Shaping a minibinder for a deazaflavin-dependent oxidoreductase

How can a small protein cover a surface that mixes an exposed strand edge, greasy side chains and polar loops? Burying the greasy parts is favorable, but each polar group stripped of water needs a new partner. The site that poses this problem belongs to a nitroreductase family deazaflavin-dependent oxidoreductase from Actinomycetes.

The target sequence is: MKEYQANAGRVGGALTGMDLLLLTTTGARSGKPRTILTVYFPDHDRYLLVASNFGKPHHPGWYHNLVSTPEVTVQVGGEQFAAHAVVLDGAERDHAFDRVTARYPFYAAYQDGVTRTIPVVALTRTDQA

The starting binder, 63 residues long, is: MSKEEFEEAKKKVKSSIKAGKLDSIEFKLTPEELEAQKELSKEYPNDMGYVMEKMLEWLREQQ

In silico complex, binder last:
């Protein structure tokens, strides 16, 4: 069952070269690990995520998970580390969202299509010596 | 993850790339699959996209 595997229809794999990370959160209802693959935007020592949920009217499950348990695990660039999630608010959220949408304009279209304010989450590594 | 969950995640990855609209895609990994993914990442430290492709291949073989 590999008919849709990522590299089958593209040279070097469809995901190669994207700014991607894996985020593992604790399920707010289940208590079990929940893992997502997502694009991120680098911001100094932080990784910004946009909780757009494909433009749907509700925040994604991973957003609710990290609000409940902000200690998360991140894998990026071959490293896996513990991180702390902060939901940005006010002017800081707006500034971050503007920076992300300058690179990825489709997030602005998502925001225009919903009444909720799409959250921006900052992940900061916590396990460095 | 179940076969159904795996196929859904694969479909979302492919459609997201084709649409040029990148967003988050959930993989409902078991603890064993998380551990395997960690080992794969050590082998391909510079390309998370490639690590994910190898993880999908590995998950397929576990079905």
């Amino acid at each position: 069952m590999k008919e849709y595997q990522a590299n089958a229809g593209r040279v070097g794999g469809a995901l190669t070269g994207m700014d991607l990370l894996l985020l593992t959160t604790t399920g707010a209802r289940s208590g079990k690990p929940r893992t997502i693959l997502t694009v991120y935007f680098p911001d100094h020592d932080r990784y910004l995520l946009v909780a757009s949920n494909f433009g749907k009217p509700h925040h994604p499950g991973w957003y609710h998970n990290l609000v409940s348990t902000p200690e998360v695990t991140v894998q990026v660039g071959g490293e896996q580390f513990a991180a702390h999630a902060v939901v940005l608010d006010g002017a800081e959220r707006d500034h971050a969202f503007d920076r992300v949408t300058a690179r990825y304009p489709f997030y602005a279209a998502y925001q225009d299509g919903v009444t909720r304010t799409i959250p921006v989450v900052a992940l900061t590594r916590t396990d460095q010596a | 993850m179940s076969k159904e969950e795996f196929e859904e995640a694969k479909k979302k990855v492919k459609s997201s790339i084709k649409a040029g609209k990148l967003d988050s895609i959930e993989f409902k990994l078991t603890p064993e699959e998380l551990e395997a993914q960690k080992e794969l990442s050590k082998e391909y430290p510079n390309d998370m996209g490639y690590v994910m492709e190898k993880m999908l291949e590995w998950l397929r073989e576990q079905q």

All structures and effects on binding described here are computed predictions, not measurements.

The binder lays a loop along the target strand, pairing the backbones of its I25 and F27 with target L37 and T35, while its helices rest on neighboring surfaces. Each candidate is made from and compared with the reference, the best design so far, which is initially the starting binder.

What does D23→V do in the binder's loop? It is predicted to impair binding. Aspartate hydrogen-bonds to target S52 and the backbone of target F54. Valine's side chain can make neither bond, which probably explains why the candidate has no reliable bound position.

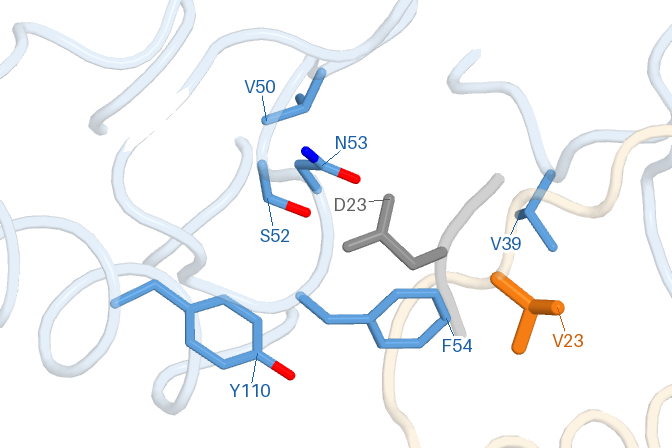
Binder D23→V, with the old side chain in gray, the new one in orange and target residues, including S52, N53 and F54, in blue. Here and below, any dashes link polar atoms that lie close in one sampled model; the text goes by what most predictions agree on, which may be fewer bonds.

What follows from K14→E, a charge reversal in the binder's first helix? The result is a predicted gain, and this candidate becomes the reference. Neither side chain touches the target steadily. Elsewhere, binder S24 and M48 gain packing with target I36 and L37, respectively, while binder K21 leaves target F106 and binder M52 leaves target L37. These indirect shifts do not clearly explain the gain.

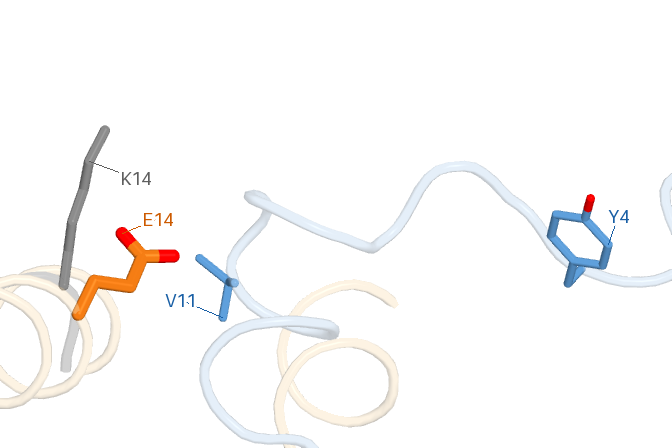
Binder K14→E beside target Y4 and V11.

How does K10→Y, a turn earlier in that helix, compare? Predicted binding is about the same, so lysine stays. It has no steady partner, whereas tyrosine rests against target L15, and binder M52 regains target L37. Added contact evidently need not mean added benefit.

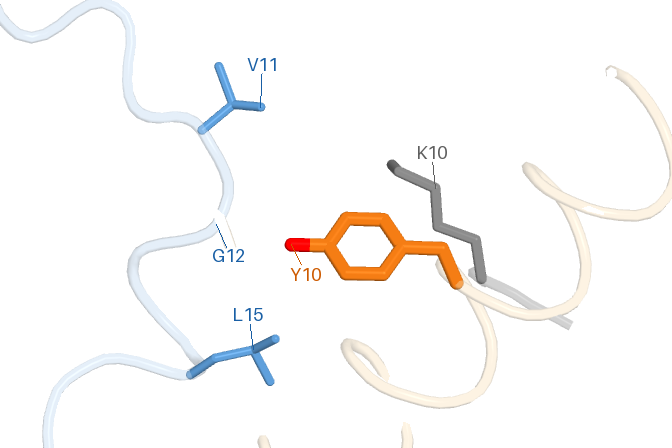
Binder K10→Y with target V11, G12 and L15.

What does D23→V do with E14 in place? It brings a large predicted loss. The reference's aspartate nestles against target S52, N53 and F54, hydrogen-bonding to S52 and the F54 backbone. With valine, the binder again cannot be placed with confidence, suggesting that this target loop needs a hydrogen-bond acceptor in either background.

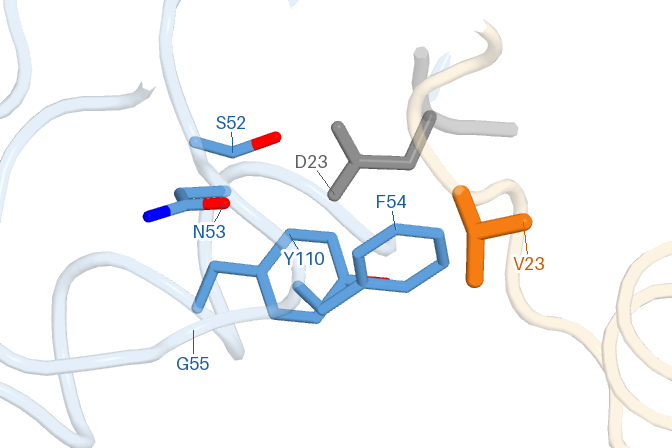
Binder D23→V, laid onto the reference pose, near target S52, N53 and F54.

What about the next loop position, with S24→I? This is predicted to impair binding severely. Serine fits against target I36 and W62 and hydrogen-bonds to the latter. Isoleucine removes the hydroxyl and adds branched bulk, and either could account for the lack of a dependable modelled complex.

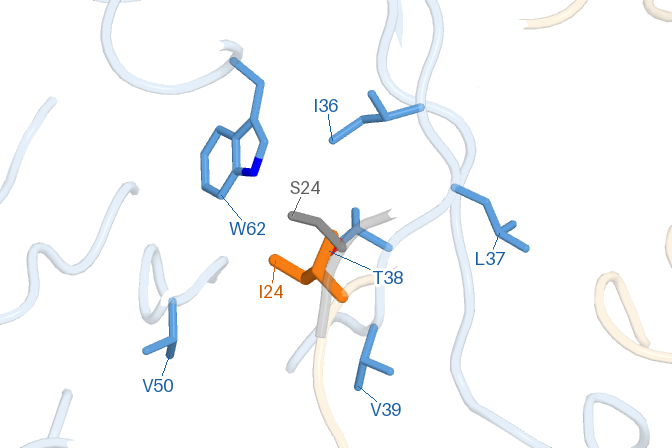
Binder S24→I among target I36, T38 and W62.

What happens when L34→S in the second helix accompanies N46→L in the following loop? The pair gives a large predicted loss. In the reference, binder L34 leans on target T35 and binder N46 has no steady partner; the candidate's placement is uncertain. Lost leucine packing or a disturbed binder fold could be responsible, but the changes cannot be judged separately.

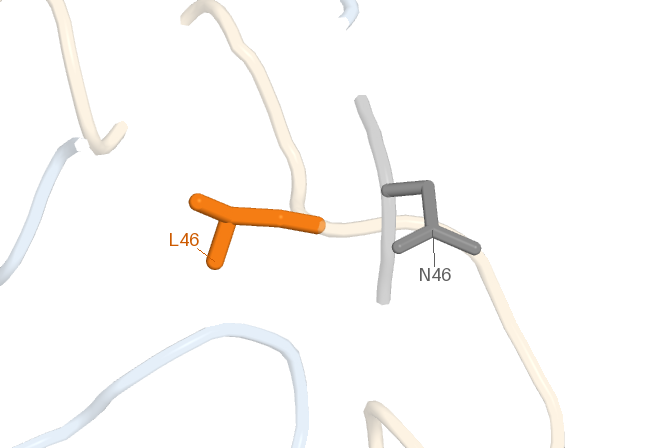
Binder N46→L, laid onto the reference pose, with no target residue close enough to draw.

How does the strand-pairing loop respond to E26→I? Predicted binding falls sharply. Glutamate forms a salt bridge with target R34 and lies against target I36. Isoleucine generally suits an extended backbone but cannot complement arginine's charge, a plausible reason why no convincing bound arrangement emerges.

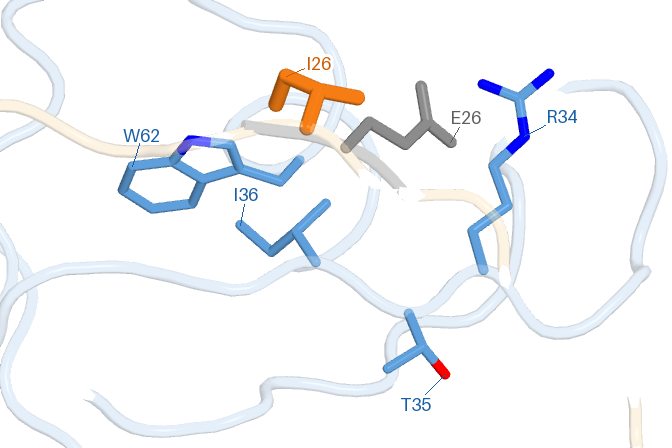
Binder E26→I next to target R34, T35 and I36.

And F27→T, one residue along? The predicted loss is large. Binder F27 pairs its backbone with target T35 and sets its ring against target L37. Threonine could in principle keep the backbone bond, yet the candidate has no well-defined placement. The ring's hydrophobic packing may be what holds the pairing in position.

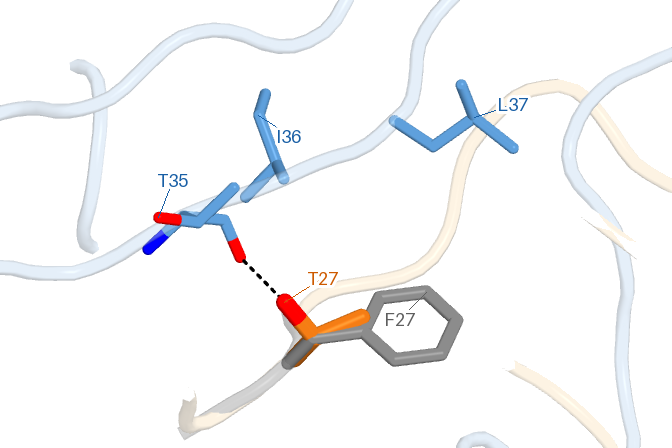
Binder F27→T alongside target T35, I36 and L37.

What is the effect of L22→P near the start of this loop? It is predicted to improve binding greatly, and proline joins E14 in the reference. Leucine touches target M18 and V39. Proline keeps V39, meets the rings of target Y104 and Y107, and accepts a hydrogen bond from Y107 through its backbone. Binder E14 now reaches target A14 and L15, binder I17 trades target L15 for V39, and binder E26 loses its packing with target I36. Proline's restricted backbone may preorganize the loop while its ring suits the aromatic surface.

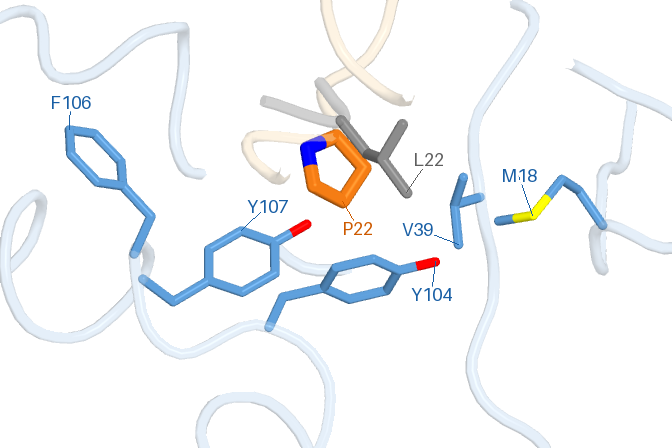
Binder L22→P with target M18, V39, Y104 and Y107.

What comes of D47→N, in the loop before the third helix? A predicted loss follows. Aspartate only grazes target T16, and asparagine makes similarly faint contact with target R10, V11, G12 and T16. Packing also disappears between binder I17 and target V39, and between binder P22 and target Y107. Since the side chains are alike in size, the negative charge may matter, perhaps because target R10 is nearby.

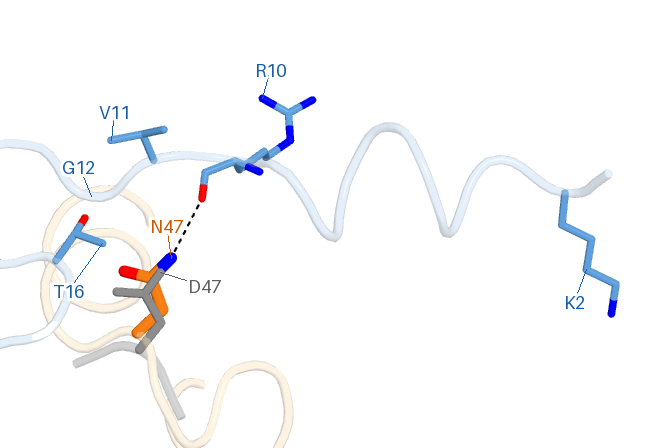
Binder D47→N near target R10, V11, G12 and T16.

How does D47→H fare at the same position? It is predicted to impair binding. Histidine exchanges the light touch on target T16 for packing against target A8, and binder Y50 gains target V11. These contacts apparently do not make up for removing the carboxylate.

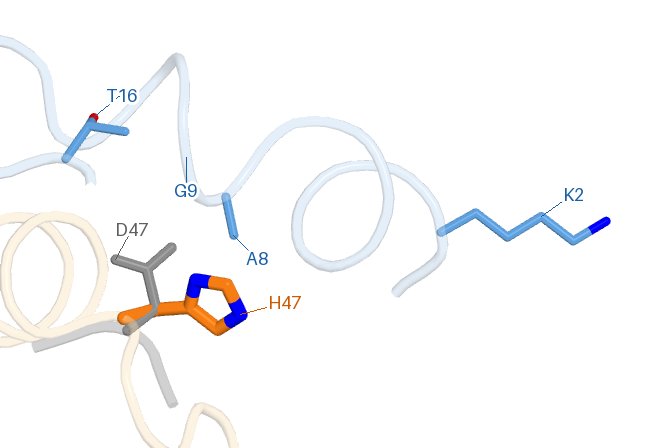
Binder D47→H near target A8, G9 and T16.

What if the strand-pairing loop takes S24→Y and F27→S together? The outcome is a large predicted loss. In the reference, binder S24 touches target I36 and T38 and hydrogen-bonds to target W62, while binder F27 covers target L37. The candidate cannot be reliably positioned. Crowding at 24 and lost packing at 27 would both agree with the earlier single changes, though their shares are unknown.

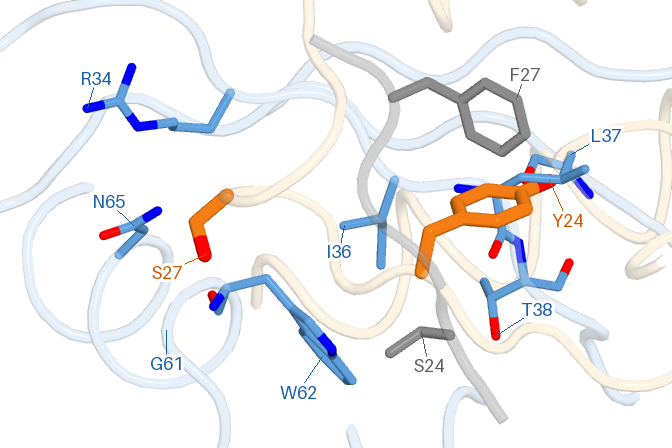
Binder S24→Y and F27→S, laid onto the reference pose, with target I36, L37, T38 and W62.

Where does D47→Y rank? It falls far below the reference in predicted binding. Aspartate's slight contact with target T16 hardly explains why tyrosine leaves the whole binding arrangement uncertain. All three replacements remove the negative charge, however, and tyrosine's bulk may add a further penalty.

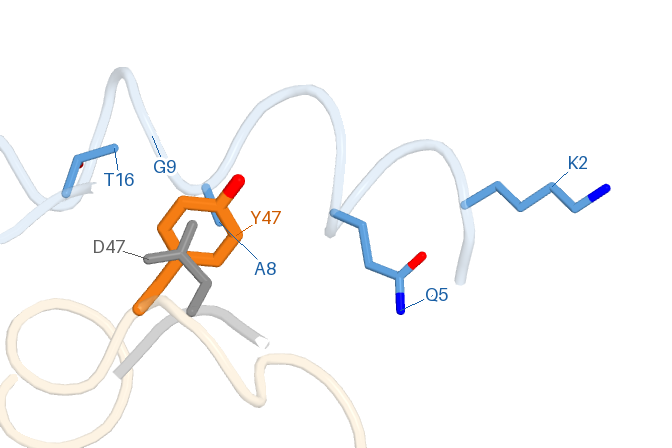
Binder D47→Y with target Q5, A8, G9 and T16.

What does E26→D, which shortens the loop's acid by one carbon, produce? It produces a large predicted loss. The salt bridge to target R34 disappears, and aspartate merely brushes target T35 and I36. Binder I17 and P22 also lose packing with target V39 and Y107, respectively. Read with the isoleucine result, this suggests that position 26 needs both charge and reach.

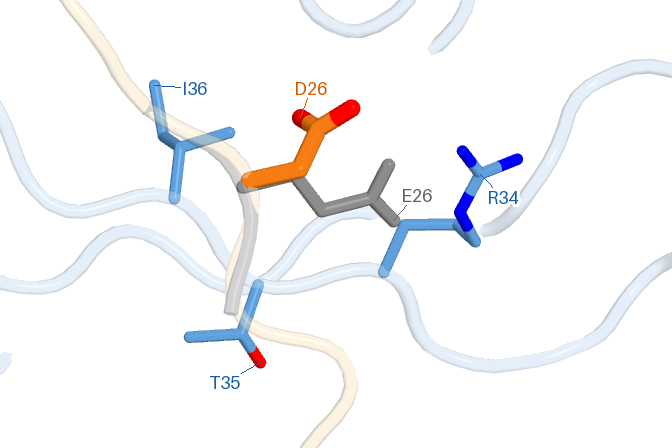
Binder E26→D beside target R34, T35 and I36.

How do L34→K in the second helix and G49→V in the third act together? They are predicted to impair binding strongly. Leucine's packing against target T35 gives way to glancing lysine contacts with target T24, T35 and Q80. Glycine skims target G12 and L15, whereas valine skims target L37. The binder shifts, and although some contacts form elsewhere, its E14 leaves target A14 and L15. Either change could drive the displacement.

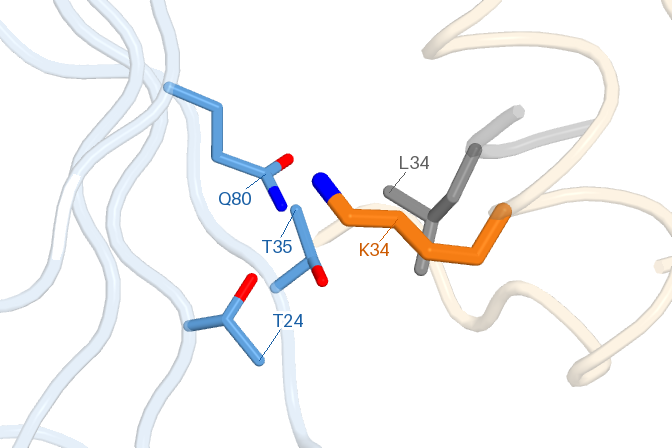
Binder L34→K with target T24, T35 and Q80.

What does E53→W do in the third helix? Predicted binding drops steeply. Glutamate lightly touches target A8, V11 and G12, and tryptophan settles against A8 and V11. Meanwhile, binder I17 leaves target M18 and takes over target A14 and L15 from binder E14. The large ring may gain its contacts at the cost of displacing the first helix.

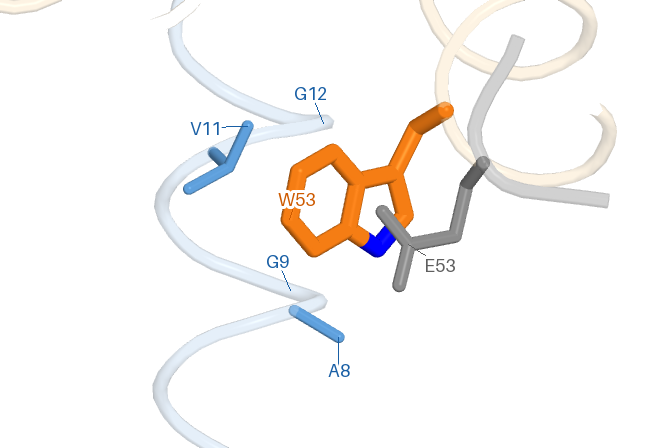
Binder E53→W beside target A8, V11 and G12.

What results from combining K10→V in the first helix with E53→F in the third? There is a predicted gain, and both changes enter the reference. Where the old residues make little contact, valine meets target V11 and phenylalanine lies against target R10. Binder E7 also reaches target V11, and binder E14 hydrogen-bonds to the backbone of target G12. These side chains may fit the target loop better than the larger tyrosine and tryptophan, but neither is tested alone, so the credit belongs to the pair.

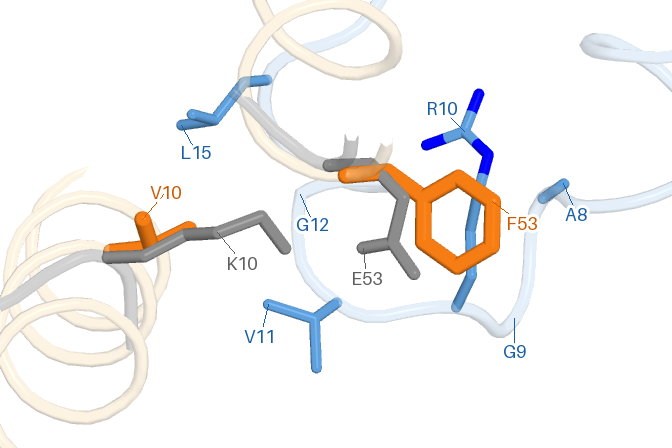
Binder K10→V and E53→F around target R10, V11 and G12.

What difference does M48→V make in the third helix? Predicted binding is essentially unchanged, and methionine is kept. It spans target L20 and L37, while the shorter valine reaches only L20. A smaller hydrophobic residue seems sufficient, perhaps because other binder residues also cover L37.

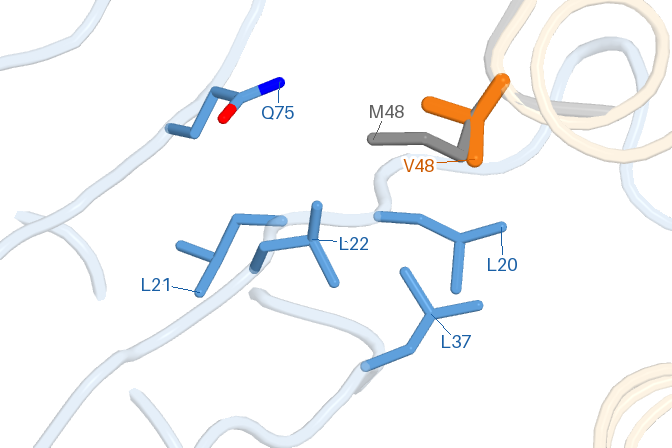
Binder M48→V facing target L20, L22 and L37.

How do G20→F and K21→M fare in the turn after the first helix? Together they cause a large predicted loss. Glycine sits at the fringe of target Y104 and F106, and lysine lies against target F106 and Y110; the candidate has no trustworthy bound position. The turn may need glycine's backbone freedom, or the rings may favor lysine's positive charge, but this pair cannot distinguish the two.

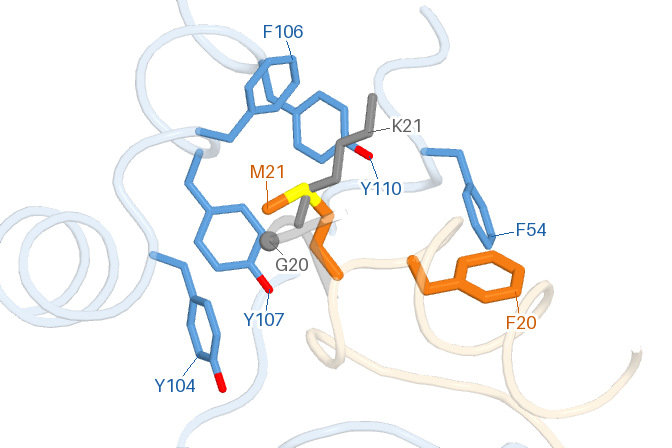
Binder G20→F and K21→M, laid onto the reference pose, near target Y104, F106 and Y110.

The best design of the series carries K10→V, K14→E, L22→P and E53→F. It shows a large predicted gain over the start and has a confidently modelled interface.

Its sequence is: MSKEEFEEAVKKVESSIKAGKPDSIEFKLTPEELEAQKELSKEYPNDMGYVMFKMLEWLREQQ

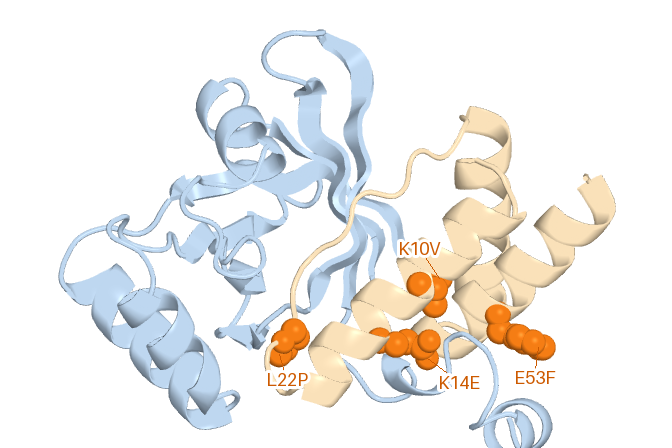
The final complex, with the target in pale blue, the binder in pale orange and the side chains that differ from the start as orange spheres.

What, then, does this target want? The predictions favor an interface carried by binder positions 22 to 27: proline at 22 against target Y104 and Y107, aspartate at 23 bonding to the target's S52 to F54 loop, and a small hydroxyl side chain at 24 for target W62. The backbones at 25 and 27 pair with the target strand, supported by glutamate at 26 reaching target R34 and phenylalanine at 27 covering target L37.

Around that loop, the predictions favor glutamate at binder position 14, which in the final model hydrogen-bonds to the backbone of target G12, G13 and A14, and aspartate at 47, which there forms a salt bridge with target R10 and a hydrogen bond with target T16. Valine at 10 and phenylalanine at 53 are favored together, and either methionine or valine at 48 serves against target L20. The predictions argue against hydrophobic replacements for the polar residues at 23, 24 and 26, a shorter acid at 26, a small polar residue at 27, loss of the charge at 47 and tryptophan at 53. They also counsel care with binder G20, K21, L34, N46 and G49, although the evidence there comes only from paired changes.